# Nanobody mutations against a DUF2653 family protein

The nanobody covered a stretch of β-strands and adjoining loops on a DUF2653 family protein from Neobacillus cucumis, a surface mixing charged side chains with prolines and other nonpolar residues.

Target sequence: MEMLFNQFDVIDGICVGVATREQIHTEGIDVDLTFHPDFGIGASVRIPHRPLPERLGEQDIKDSIAIYLRDYHNFHPDHLIIDLTFLEPTKTFGASIKVG

Starting nanobody: QVQLQESGGGLVQAGGSLRLSCAASGRTFSIEDMGWFRKAPGKEREFVAAINLKNGTIYYADSVKGRFAFSRDNAKNTVYLQMNSLKPEDTAVYYCVAVVVIRDGGVILRIDDYWGQGTQVTVSS

The structures and effects described here are a model's predictions and have not been verified by experiment. Numbering runs sequentially along each chain, without an antibody scheme. Mutations are always in the binder, and each variant was compared with the parent sequence, the best design up to that point.

## 1. L53W/D104S/I111F

L53 in CDR2 had no steady contact. In CDR3, D104 formed a salt bridge with target K91, and I111 packed and hydrogen-bonded against target R55. With these mutations applied, predicted binding was reduced. No reliable pose emerged; losing the salt bridge may have contributed, but the effects could not be separated.

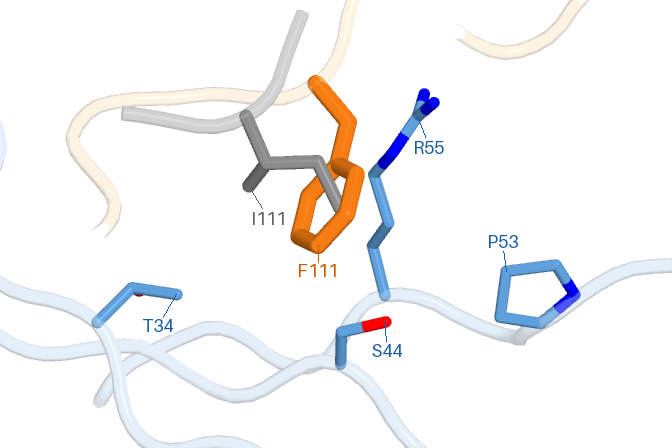
I111F near target T34, S44, P53 and R55, with the old side chain gray, the new one orange and target residues blue. In every panel, a dashed line is a polar contact in that particular model; some don't hold up in repeat predictions, and the text doesn't count them.

## 2. E32G/D33Y/V107E

In CDR1, E32 grazed target R46, while D33 paired with that arginine and touched target L52. V107 in CDR3 rested on target F93. Under these mutations, computed affinity moved downward. The binder could not be placed confidently, perhaps because an ion pair and a nonpolar contact were disturbed together.

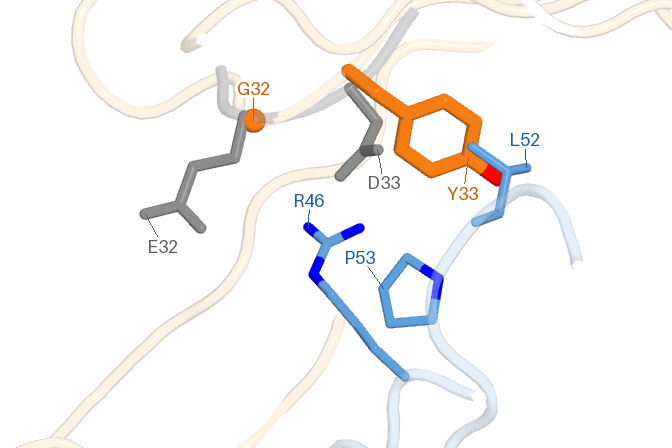
D33Y and E32G near target R46, L52 and P53, with the variant laid onto the parent's pose.

## 3. I108L

I108 in CDR3 lay against target D32 and T34 and hydrogen-bonded, backbone to backbone, with target F35. I108L made predicted binding weaker. The pose became uncertain. Leucine lacks isoleucine's β-branch, which may have helped hold the loop extended along the target strand.

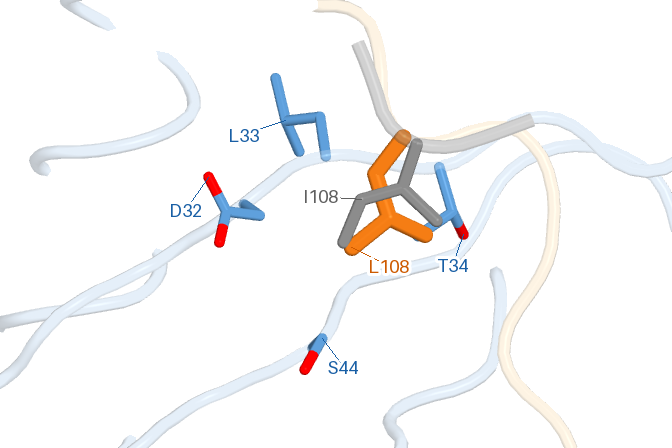
I108L beside target D32, L33, T34 and S44.

## 4. V107E

V107 packed against target F93. With V107E applied alone, modelled binding was reduced. No dependable pose was found, probably because a carboxylate is costly to bury against an aromatic ring.

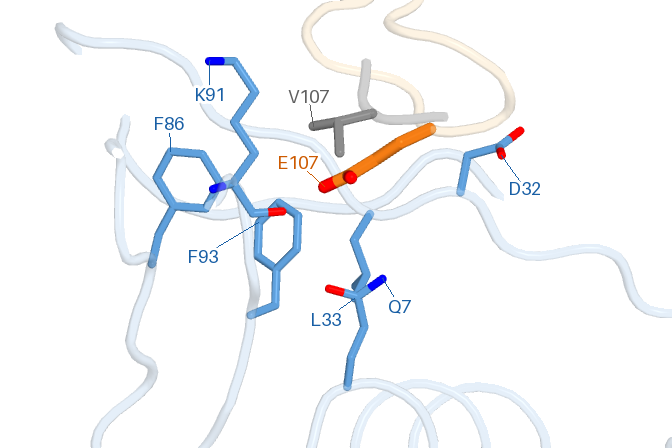
V107E near target F86, K91 and F93, with the variant laid onto the parent's pose.

## 5. R103H/V107F/I111D

Within CDR3, R103 formed a salt bridge with target D32, V107 touched target F93, and I111 lay on target R55. Under this combination, predicted affinity fell. The complex was left unresolved, and lost charge pairing, crowding or lost nonpolar packing could each have been responsible.

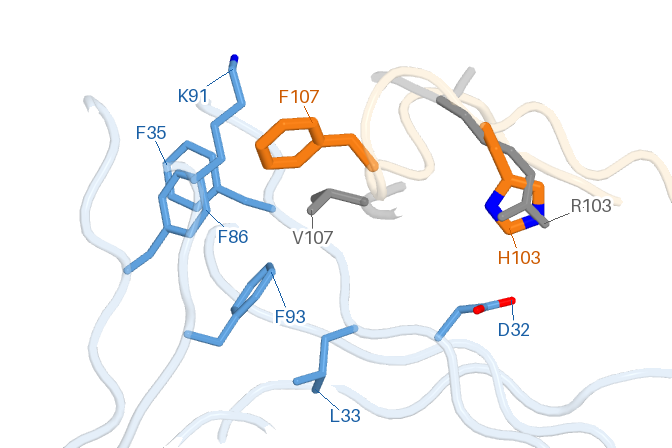
V107F and R103H near target D32, F35, F86 and F93.

## 6. I108T

I108 packed on target D32 and T34, its backbone paired with target F35. I108T made computed binding weaker. The pose was again unreliable. Threonine is β-branched but smaller and polar, so alongside I108L this suggested that both shape and hydrophobicity mattered.

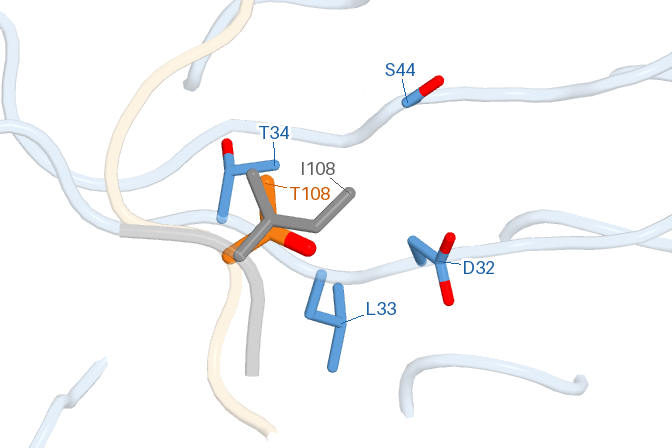
I108T beside target D32, L33, T34 and S44.

## 7. D33N

D33 made a salt bridge with target R46 and touched target L52. With D33N applied, binding was presumably reduced in the model. No trustworthy pose remained. Asparagine is similar in shape but neutral, pointing to the charge as the useful feature. The starting design was still the parent sequence.

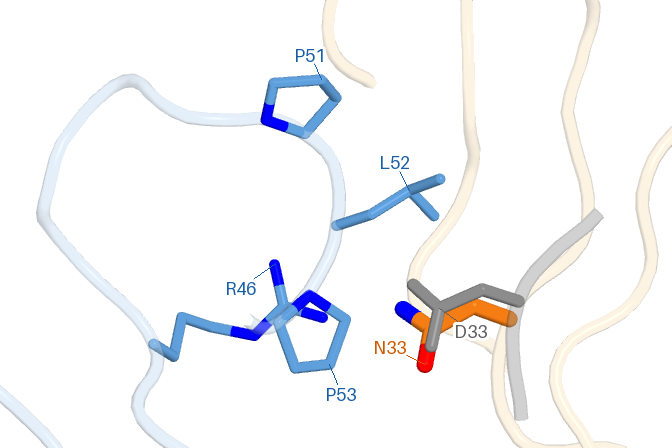
D33N near target R46, P51, L52 and P53.

## 8. I111W

I111 packed on target R55 and hydrogen-bonded to it through the backbone. Under I111W, predicted affinity moved upward. W111 lay against target T34, H36 and R55, and binder V99 gained contact with target P53. The broad indole probably covered surface that isoleucine could not reach. This variant became the parent sequence.

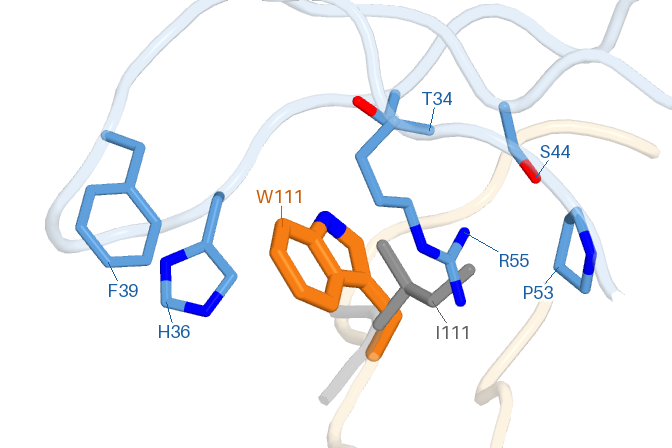
I111W among target T34, H36, S44, P53 and R55.

## 9. N52R/V99I/W111I

N52 in CDR2 brushed target R46. In CDR3, V99 touched target P53, and W111 covered target T34, H36 and R55. These mutations made predicted binding much weaker. The binder had no well-defined placement. Giving up the indole probably hurt, though the other mutations may have done so too.

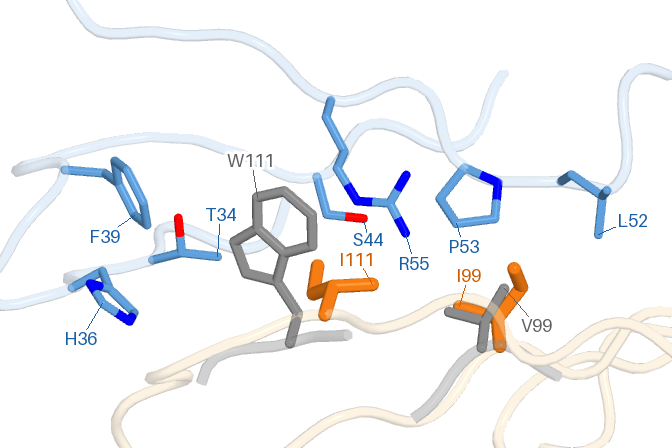
W111I and V99I near target T34, H36, P53 and R55.

## 10. A50V

A50 in CDR2 only just reached target P51 and L52. With A50V applied, modelled binding was reduced. Valine packed on both, but binder Y59 lost target H49 and R50, and binder V99 lost target P53. The extra bulk may have nudged the target loop away from these neighbours.

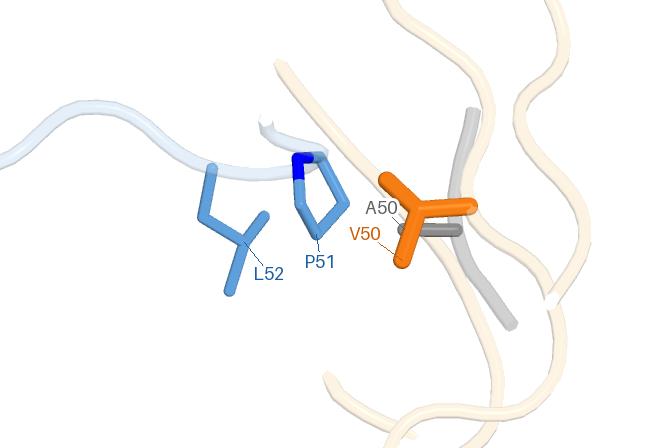
A50V beside target P51 and L52.

## 11. N52R

N52 made marginal contact with target R46. Under N52R alone, computed affinity dropped sharply. No convincing pose was obtained, plausibly because a long, positive side chain now faced another arginine. The I111W design remained the parent sequence.

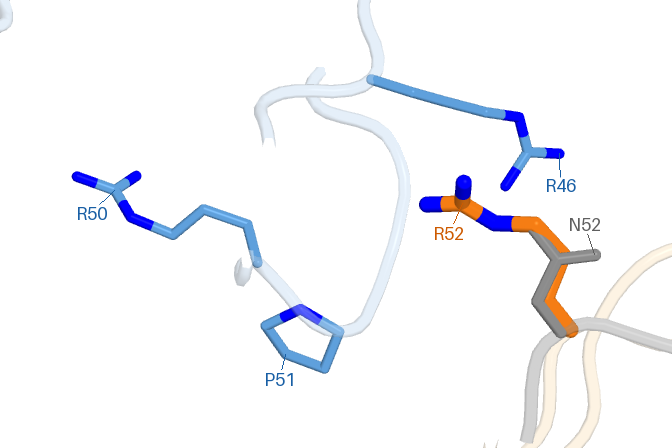
N52R near target R46, R50 and P51.

## 12. A50V/N52R/R110D

A50 grazed target P51 and L52, N52 grazed target R46, and R110 in CDR3 had no steady partner. Together the mutations made predicted binding stronger.

The pose shifted. D110 formed a salt bridge with target R55 and touched target H36. R52 packed on target R46 and hydrogen-bonded to the backbone of target G28, while V50 met target P51. Binder K54 paired with target D30, although binder Y59 lost packing and binder E32 approached the like-charged target D32.

A50V and N52R had each fared worse alone, so the charge reversal at 110 may have favored a pose that accommodated them, but R110D was never tested separately. All three were carried forward.

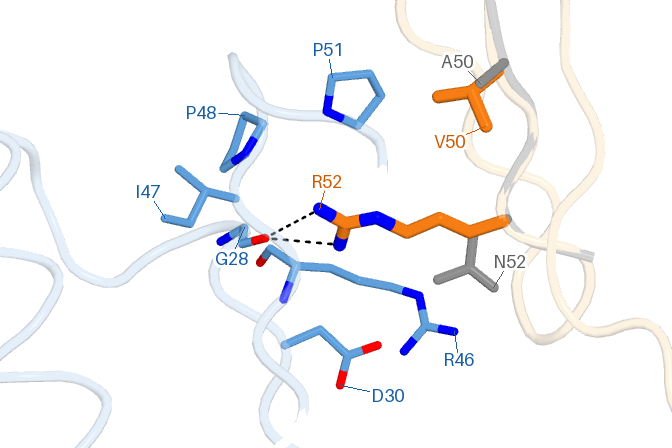
N52R and A50V near target G28, D30, R46 and P51, with the old binder laid onto the new pose.

## 13. L109K

L109 in CDR3 skimmed target F35, H36 and P37. With L109K applied, predicted binding was enhanced. Lysine packed on target H36 and P37, probably through its long aliphatic stem. Binder R52 exchanged its hydrogen bond to target G28 for salt bridges with target D30 and D32, which may have offset its closeness to target R46. Binder K54 lost its pairing with target D30. This variant became the parent sequence.

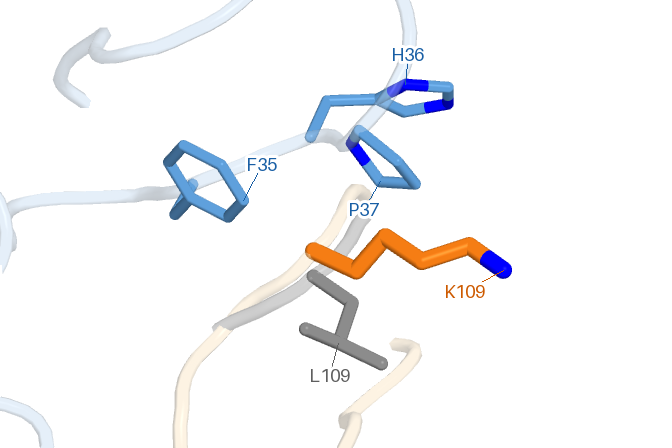
L109K beside target F35, H36 and P37.

## 14. W111N

W111 now spanned target S44, P53, E54 and R55, with a backbone hydrogen bond to the last. Under W111N, modelled affinity fell steeply. Asparagine made only a hydrogen bond to target S44, and binder R52 lost its salt bridge with target D32. A small polar group apparently could not replace the indole's broad packing.

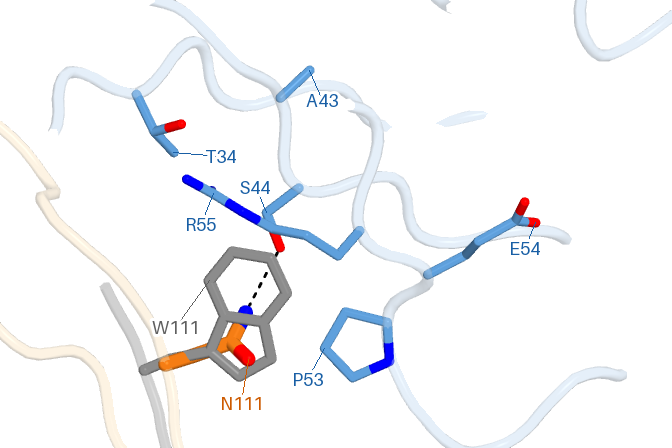
W111N among target S44, P53, E54 and R55.

## 15. V99L/K109L/W111I

V99 touched target P53, K109 lay on target H36 and P37, and W111 stretched from target S44 to R55. This combination made predicted binding much weaker. The pose could not be determined. Undoing two favorable mutations was the likely cause, leaving the effect of V99L unknown.

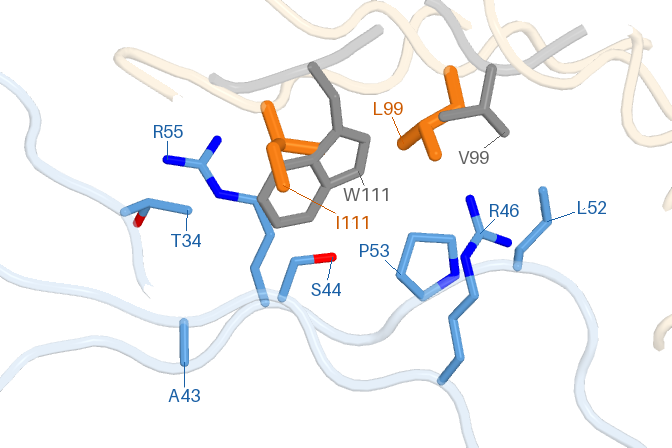
W111I and V99L near target S44, L52, P53 and R55.

## 16. V99I/I108V/K109Y

V99 contacted target P53, I108 ran along target D32, T34 and F35, and K109 rested on target H36 and P37. With these mutations applied, computed binding was greatly reduced. I99 and V108 kept their predecessors' contacts, and V108 added a backbone bond to target L33. Y109 packed on target F35 instead, while binder R52 lost target D32 and binder W111 lost target E54. These modest changes did not clearly explain so large a drop.

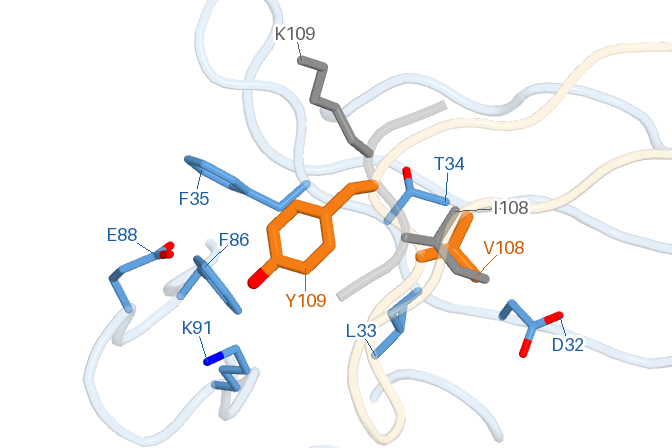
I108V and K109Y near target D32, L33, T34 and F35.

## 17. D33G/Y59G/V107A

D33 paired with target R46, Y59 in CDR2 lay on target P48 and P51, and V107 sat against target F86, K91 and F93. Under these mutations, predicted affinity moved far downward. No credible pose survived, probably because side chains were removed or shortened at widely separated parts of the interface.

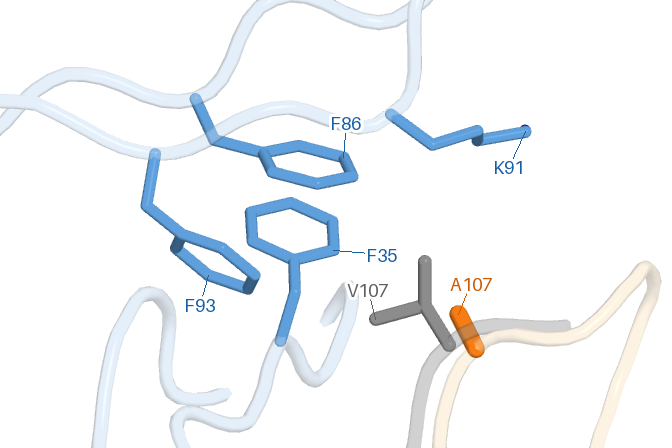
V107A near target F35, F86, K91 and F93, with the variant laid onto the parent's pose.

## 18. Y59F

Y59 packed against target P48 and P51. Y59F made predicted binding essentially no different. Phenylalanine kept both proline contacts, suggesting that the hydroxyl contributed little. Binder R52 traded its salt bridge with target D32 for a hydrogen bond to target G28, and binder K54 regained target D30. The mutation was not kept.

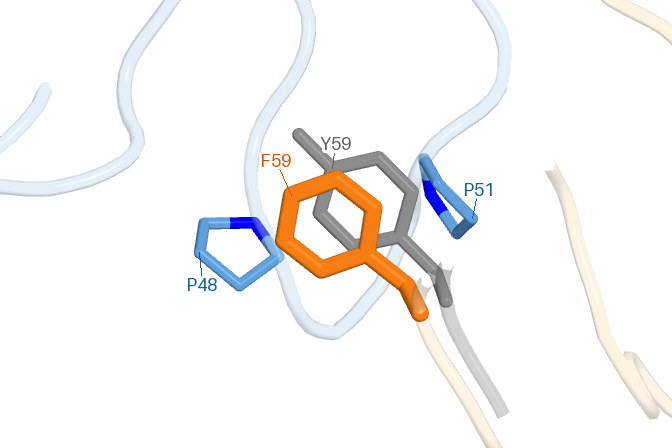
Y59F against target P48 and P51.

## The resulting design

The best design was variant 13, carrying A50V/N52R/L109K/R110D/I111W. Its interface was modelled with confidence, and its predicted binding was far better than that of the starting nanobody.

Final sequence: QVQLQESGGGLVQAGGSLRLSCAASGRTFSIEDMGWFRKAPGKEREFVAVIRLKNGTIYYADSVKGRFAFSRDNAKNTVYLQMNSLKPEDTAVYYCVAVVVIRDGGVIKDWDDYWGQGTQVTVSS

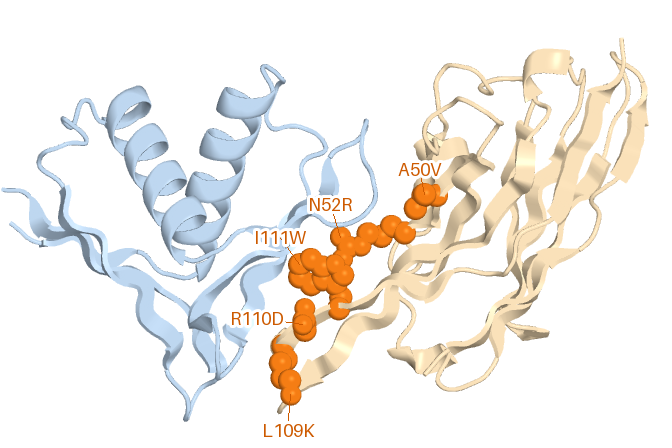
The whole final complex, with the target pale blue, the binder pale orange and side chains that differ from the start as orange spheres.

## What the predictions favored

CDR3 carried much of the interface. The predictions favored tryptophan at 111 across target S44 and P53 to R55, and isoleucine at 108, its backbone paired with target F35. They also favored lysine at 109 along target H36 and P37, and a compact nonpolar residue at 107 against target F86 and F93.

Around the target's P48 to P53 loop, the binder supplied nonpolar packing from framework F37 and F47, V50, V99 and an aromatic ring at 59, either tyrosine or phenylalanine. Complementary charges completed the site, with binder D33 facing target R46, binder D110 facing target R55, and binder R52 reaching target D30 and D32.

The predictions argued against neutralizing binder position 33, placing an acid at 107, using leucine or threonine at 108, or shrinking W111. They also disfavored introducing V50 or R52 alone, as these were beneficial only as a set with D110.